# Reading a nanobody interface on a GntR family regulator

A methionine, the very first residue of its chain, lies at one edge of our site, near a loop rich in leucine, threonine and proline. The target was a GntR family transcriptional regulator from *Dietzia psychralcaliphila*, and the binder a nanobody. Every structure and binding effect here was computed, and none was measured.

Target: MSLAVDPASAEPPFRQLKGQIVEGVKRGALTPGTRLPAVRKLAEEVGVSTATAAKVYRELEESGVLEGRGRSGTFVSAADLPGSVLARAAEEFAERAAGSGFGAEEAVAAVRNAFGNLG

Starting nanobody: QVQLQESGGGLVQAGGSLRLSCAASAALSDLWMVGWYRQAPGKERAAAAAAHRDSPPYAADSVKGRFTISRDNAKNTVYLQMNSLKPEDTAVYYCAALRGIFAESFYWGQGTQVTVSS

Co-folded model of the target and the binder:
């Protein structure tokens, strides 16, 4: 697995980079407490704008995969693994969907439609 | 092209100690991470301890305080000192390395068996 952006991919560059960091955490390449490169260095190494790299870090911090430590930098979170992050998101969605009277088939269709509208 | 050779595994009684060694064919300064992963029977391989170039060393919660990773750059060798061993530590221990934080894949050693008897 490499942190590389494929310009031929249908996925936007920031989503590719996000996915690869998450996969690195899941595979144990990026262990808890691992320091990630500064935004500028990440952008240079991957070949994306600094805005794209910053967006990736911000979104992964918001989801709990990464942890910002101010001037010390950005680190892989000591919290639960990324699979747990997806499970939590799915649980929250299912609670809201079920609470609104929707079943699992309807919820799955909505999720698939949402992925189809990305990009 | 990094070759890793483990040694130091074996049979030990609970409460005992072992030191694993991993000799690398590349300078340790050229590796972003060198670490020890273990696979117990019926379980997935998981990181036990790792030394990263730019980060504090990592140890899994199950081994924290008992396992210590260290390196000897002159010998291109990374060590795992395992103290207060428990039967749960029984596993094949693999040395692994990454050339960079963005490396495509690990380099793996062949593995060394550690068996802790009660």

Numbering runs sequentially along each chain, without an antibody scheme. All swaps were in the nanobody, and each variant was built from and compared with the best design so far, the reference.

## 1. S55Y and L98I

With S55Y and L98I, the modelled interaction got much weaker. Ser55 in CDR2 had hydrogen-bonded to the backbone of target Arg35, while Leu98 in CDR3 rested against target Ala29. Tyrosine adds bulk and isoleucine moves a branch toward the backbone. No reliable complex emerged to show which mattered.

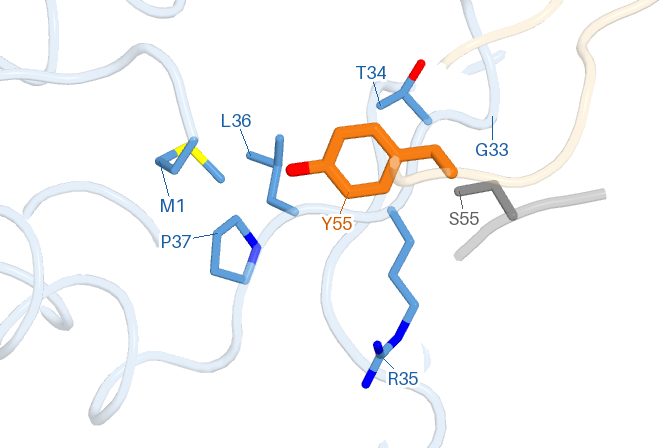
S55Y near target Gly33, Thr34 and Arg35, with the old side chain gray, the new one orange and target residues blue. Only one of the repeated predictions is pictured each time, with dashes for its possible hydrogen bonds; the text counts only contacts that most of the models share.

## 2. I101N

I101N was predicted to impair binding severely. Ile101 in CDR3 had nestled against target Leu30, Leu36 and Pro37, whereas the asparagine variant could not be placed confidently. Burying a polar amide among these hydrocarbon side chains probably costs hydration with little in return.

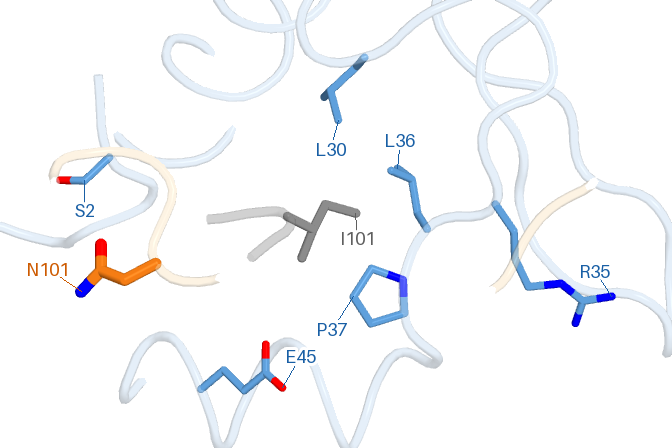
I101N laid onto the earlier pose, beside target Leu30, Leu36 and Pro37.

## 3. F106L

F106L made the modelled interaction weaker. The CDR3 phenylalanine had leaned on target Ala29, and with leucine the docking became uncertain. Leucine keeps the hydrophobic character but offers less surface, which may have mattered in this setting.

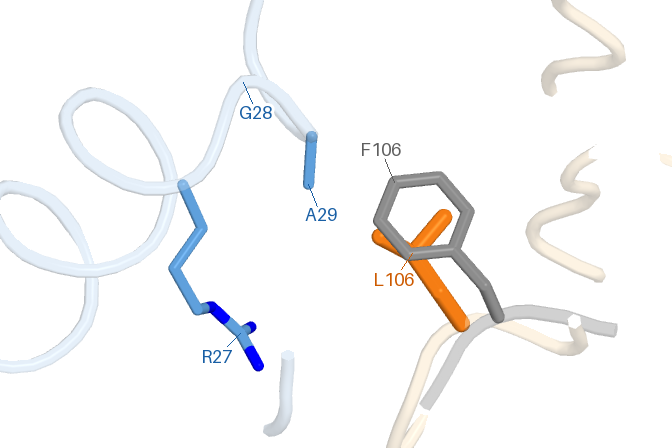
F106L beside target Arg27, Gly28 and Ala29.

## 4. D54T and S105W

Together, D54T and S105W sharply impaired predicted binding. Asp54 in CDR2 had only grazed target Arg35, as Ser105 in CDR3 had target Arg27. Losing a negative charge near arginine or accommodating a large indole could have hurt, but such faint contacts and an uncertain new arrangement settled nothing.

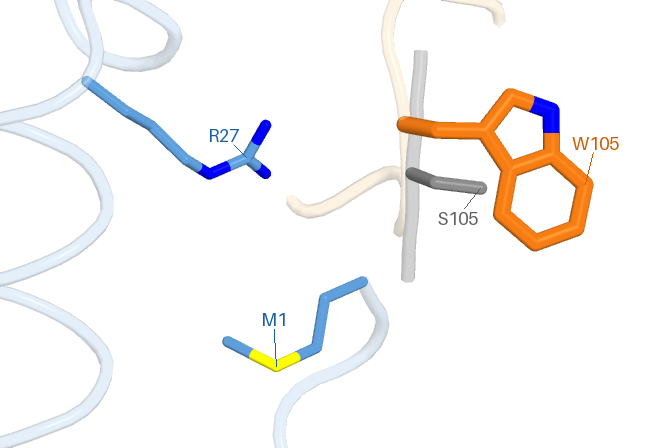
S105W near target Met1 and Arg27.

## 5. F102R and E104K

The CDR3 pair F102R and E104K left the modelled interaction far weaker. Phe102 had lain against target Leu3, Pro37 and Leu42, and Glu104 had made a backbone-to-backbone hydrogen bond with target Met1. No dependable placement remained. Arginine seems ill suited to that oily patch, though the charge reversal next door may have contributed.

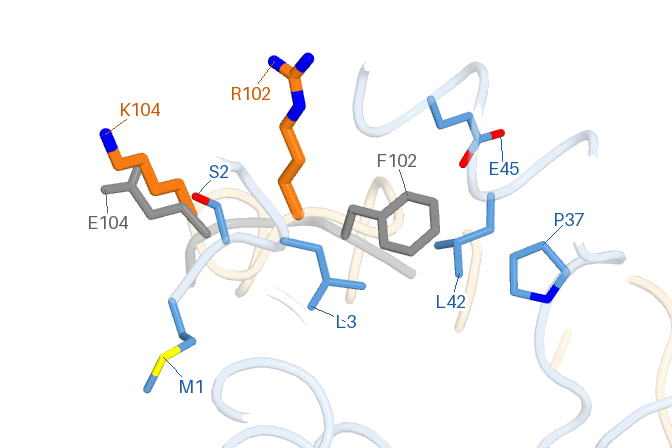
F102R and E104K laid onto the earlier pose, near target Met1, Leu3, Pro37 and Leu42.

## 6. S55A and P56S

Predicted binding fell steeply with S55A and P56S. Alanine lacks the hydroxyl available for bonding to the backbone of target Arg35, and Pro56 had only brushed target Gly33. Removing proline could also have loosened CDR2, but the complex was too uncertain to separate these possibilities.

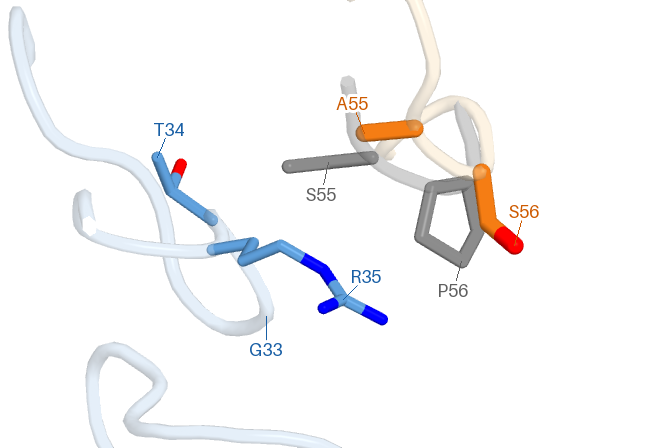
S55A and P56S laid onto the earlier pose, beside target Gly33, Thr34 and Arg35.

## 7. I101L, E104L and S105E

With I101L, E104L and S105E, the modelled interaction got stronger. Leu101 kept target Leu36 and Pro37 but traded Leu30 for Leu3. Leu104 retained the backbone bond to target Met1, added packing against Leu3 and Leu30, and bonded through its backbone to Arg27. Glu105 paired its backbone with that of target Met1, where serine had merely skimmed Arg27.

Elsewhere, nanobody Trp32 reached target Leu30, while nanobody His52 met target Thr34 and bonded to the Ala29 backbone. Better hydrophobic burial and backbone pairing plausibly helped, although no single swap could take the credit. All three went into the new reference.

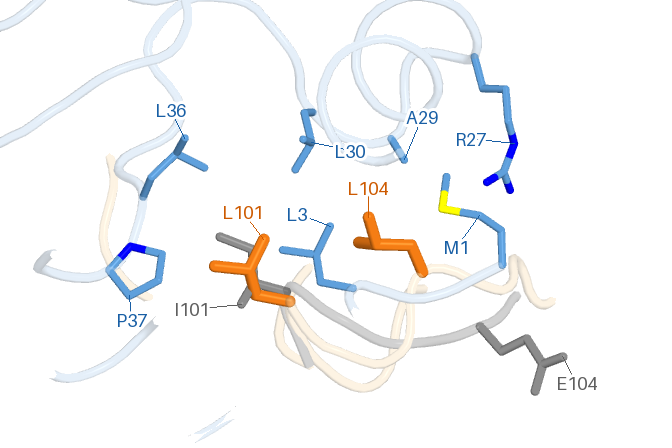
I101L and E104L among target Met1, Leu3, Leu30, Leu36 and Pro37.

## 8. H52Y and L104P

H52Y with L104P was predicted to impair binding greatly. His52 in CDR2 had fitted against target Thr31 and Thr34, bonding to Thr34 and the Ala29 backbone, and Leu104 had paired with target Met1. Tyrosine needs more room than histidine, and proline has no backbone NH to donate. Either might explain why no convincing complex appeared.

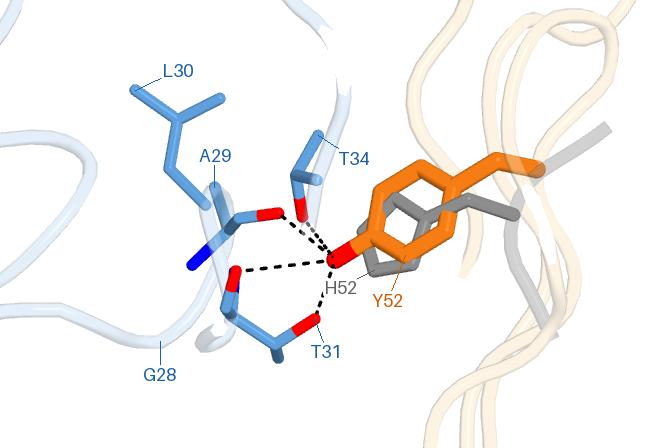
H52Y beside target Ala29, Thr31 and Thr34.

## 9. L101F and F106W

L101F and F106W left predicted binding about the same. Phe101 added target Leu30 to the leucine's partners, and Trp106 touched target Gly28 and Ala29 instead of Arg27 and Ala29. Nanobody Phe102 gained target Lys41, but nanobody Leu104 lost its Leu30 packing and Arg27 bond. The larger rings apparently just redistributed contacts, and the reference stayed.

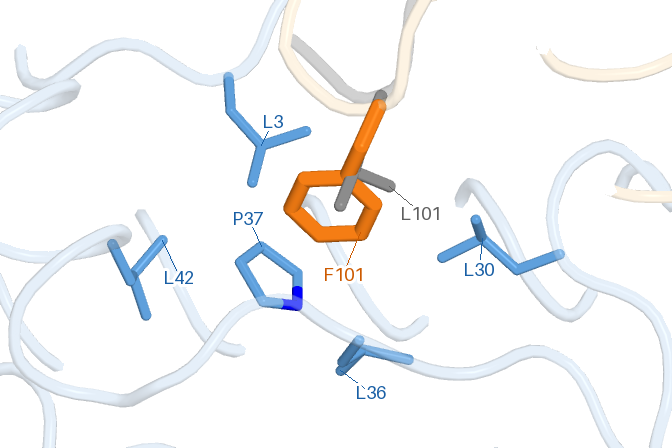
L101F among target Leu3, Leu30, Leu36 and Pro37.

## 10. Y58W, L104K and F106Y

A far weaker modelled interaction followed Y58W, L104K and F106Y. Tyr58 in CDR2 had covered target Thr31 and Pro32, Leu104 target Leu3 and Leu30, and Phe106 target Arg27 and Ala29. A positive charge between leucines was one plausible liability, but without a trustworthy structure the altered rings remained suspects too.

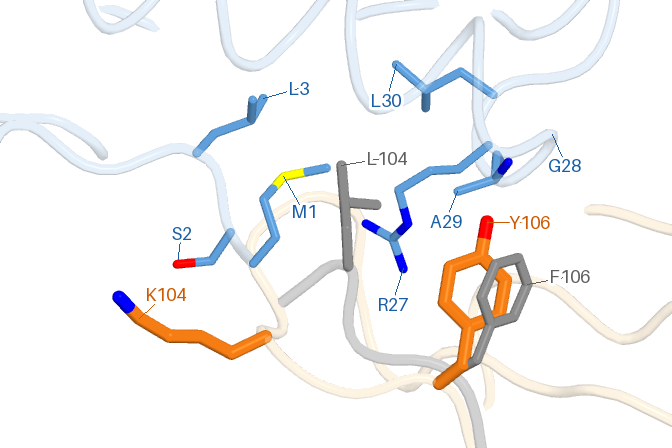
L104K and F106Y laid onto the earlier pose, near target Leu3, Arg27, Ala29 and Leu30.

## 11. Y58T and F106Y

Y58T and F106Y also impaired predicted binding heavily. Threonine offers little to replace a ring spread over target Thr31 and Pro32, while Tyr106 brings a hydroxyl to a position that faced target Arg27 and Ala29. The docking was unresolved, and so was the blame.

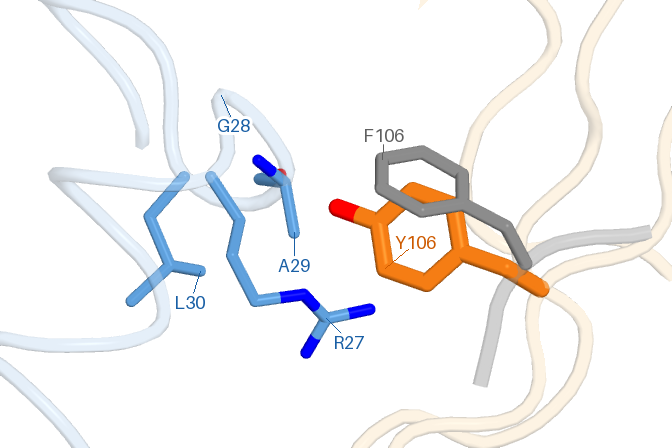
F106Y laid onto the earlier pose, beside target Arg27 and Ala29.

## 12. Y58S and E105L

Under Y58S and E105L, the modelled interaction got much weaker, with no clear bound arrangement. Serine removed the ring that had covered target Thr31 and Pro32. Glu105 had held target Met1 through its backbone, which leucine could in principle also do, so the missing ring was an attractive but unproven explanation.

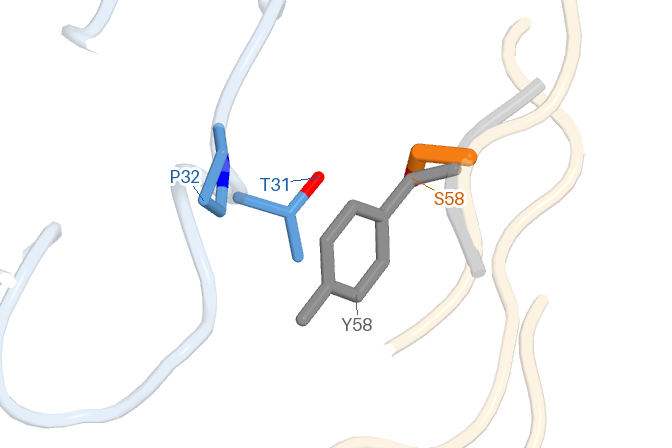
Y58S laid onto the earlier pose, beside target Thr31 and Pro32.

## 13. L101I

L101I, restoring the original residue, was predicted to improve binding. Leucine had touched target Leu3, Leu36 and Pro37, yet isoleucine kept only Pro37, while neighbouring nanobody Phe102 gained target Lys41. Contacts alone did not explain the gain, though isoleucine's branching may have shaped CDR3 more favorably. This became the reference, retaining Leu104 and Glu105.

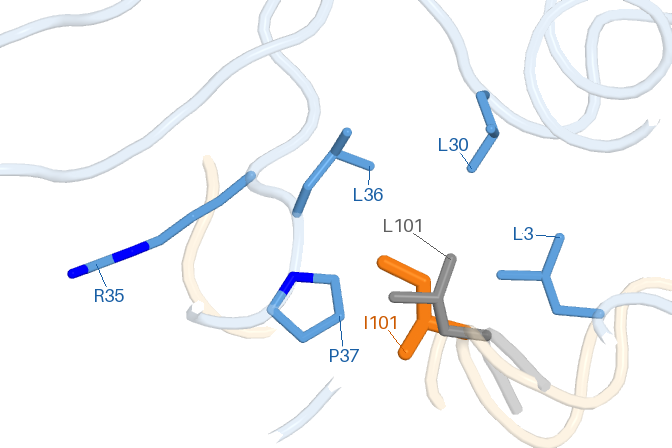
L101I near target Leu3, Leu36 and Pro37.

## 14. M33F and L104P

M33F and L104P made the modelled interaction far weaker. In CDR1, Phe33 reached target Ala29, where methionine had had no steady partner. Pro104 bonded through its backbone to target Arg27 but gave up leucine's packing on Leu3, Ala29 and Leu30.

Despite some new contacts elsewhere, nanobody His52 lost its bond to target Thr31, Leu98 left target Ala29, and Phe102 left target Leu3. The interface seemed to have shifted away from useful hydrophobic partners.

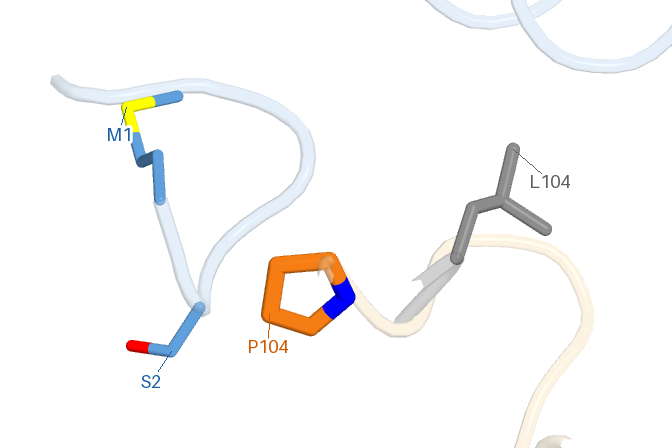
L104P near target Met1 and Ser2, with the old binder laid onto the new pose.

## 15. Y58W and I101Q

Predicted binding suffered badly from Y58W and I101Q. Tyr58 had rested on target Thr31 and Pro32, and Ile101 on target Pro37; the variant found no secure placement. Glutamine echoed the earlier asparagine, suggesting again that amides suit this spot poorly, although the bulkier tryptophan could have shared responsibility.

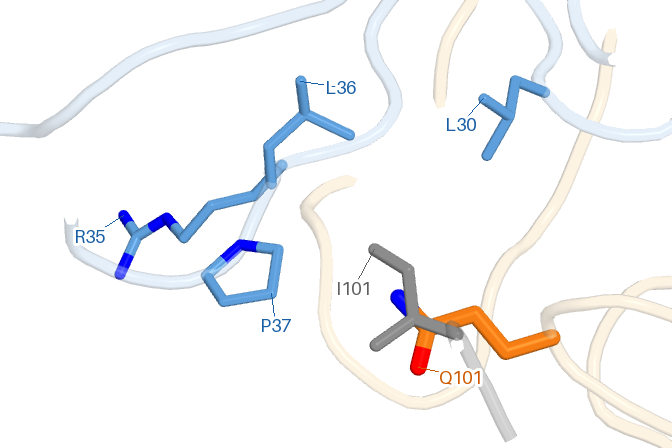
I101Q beside target Leu30, Leu36 and Pro37.

## 16. F102Y, A103V and F106R

The trio F102Y, A103V and F106R weakened the modelled interaction drastically. Phe102 had sat among target Leu3, Pro37, Lys41, Leu42, Glu45 and Val46. Ala103 had lightly touched target Met1 and Ser2, and Phe106 had met target Ala29. A buried hydroxyl, extra bulk or a new charge could each have interfered, and no firm structure distinguished them.

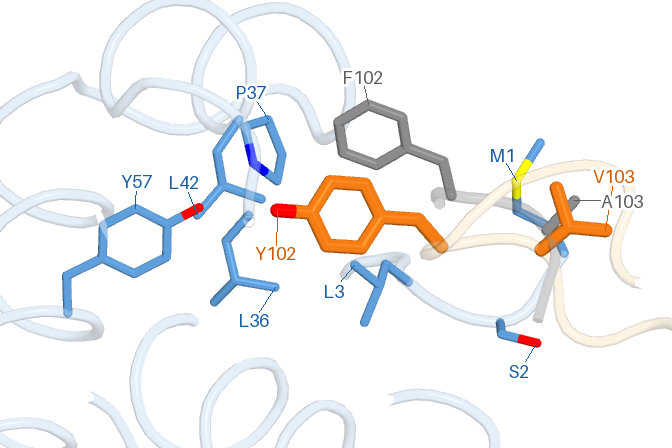
F102Y and A103V laid onto the earlier pose, near target Met1, Ser2, Leu3, Pro37 and Leu42.

## 17. S55G and F106L

S55G with F106L was predicted to improve binding. Gly55 gave up serine's bond to the target Arg35 backbone and only skirted target Gly33 and Phe75, while Leu106 kept the Ala29 contact. Nanobody Trp32 now bonded to that Arg35 backbone, leaving target Leu30 and Thr34. Nanobody Ala50 met target Thr31, and nanobody His52 gained target Gly33 while losing its Ala29 bond.

Glycine's flexibility may have let CDR2 settle differently. F106L alone had impaired predicted binding in the starting design, so its effect may depend on its surroundings. Both swaps were kept.

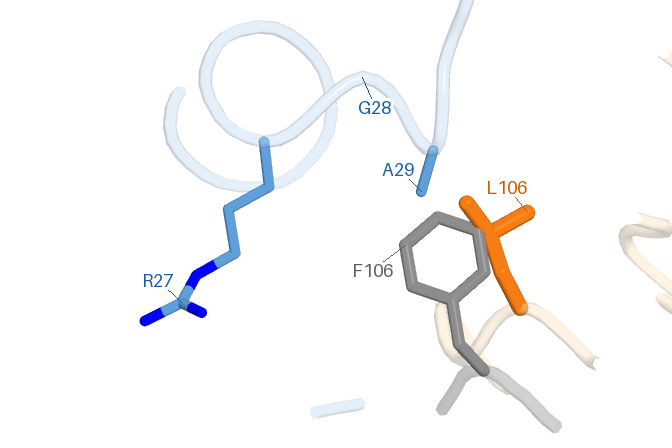
F106L beside target Arg27, Gly28 and Ala29.

## What this target wants

That variant was the best overall, carrying S55G, E104L, S105E and F106L. Its modelled interaction was far stronger than the starting design's, and its interface was confidently predicted.

Final nanobody: QVQLQESGGGLVQAGGSLRLSCAASAALSDLWMVGWYRQAPGKERAAAAAAHRDGPPYAADSVKGRFTISRDNAKNTVYLQMNSLKPEDTAVYYCAALRGIFALELYWGQGTQVTVSS

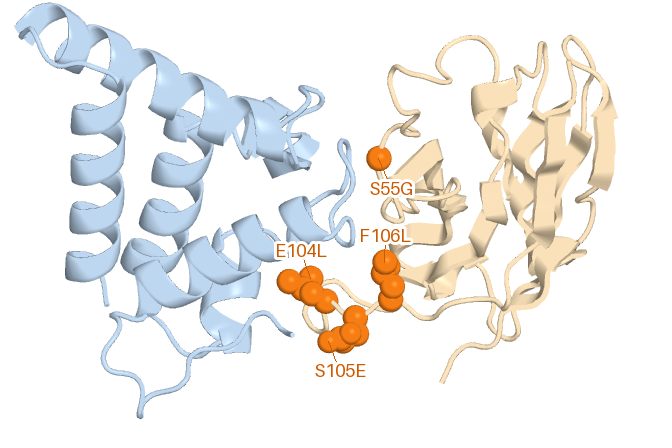
The whole final complex, with the target pale blue, the binder pale orange and side chains that differ from the start as orange spheres.

The predictions favored a hydrophobic CDR3: Ile101 against target Leu36 and Pro37, Phe102 in the pocket around target Leu3, Leu42 and Val46, and Leu104 against target Leu3 and Leu30. Nanobody residues 102, 104 and 105 also hydrogen-bonded to the target's N-terminal backbone, and Leu106 covered target Ala29.

Along the target's loop, the favored design used His52 to bond with target Thr31 and Thr34, and the Tyr58 ring to cover target Thr31 and Pro32. Nanobody Trp32 and framework Tyr37 bonded to the backbones of target Arg35 and Gly28, respectively, with glycine at nanobody position 55.

The predictions argued against amides at nanobody position 101, positive charges at 102 or 104, proline at 104 and replacing Tyr58, while larger rings at 101 and 106 brought no net gain. Only the asparagine among these was tested alone, so the rest remain lessons drawn from combinations.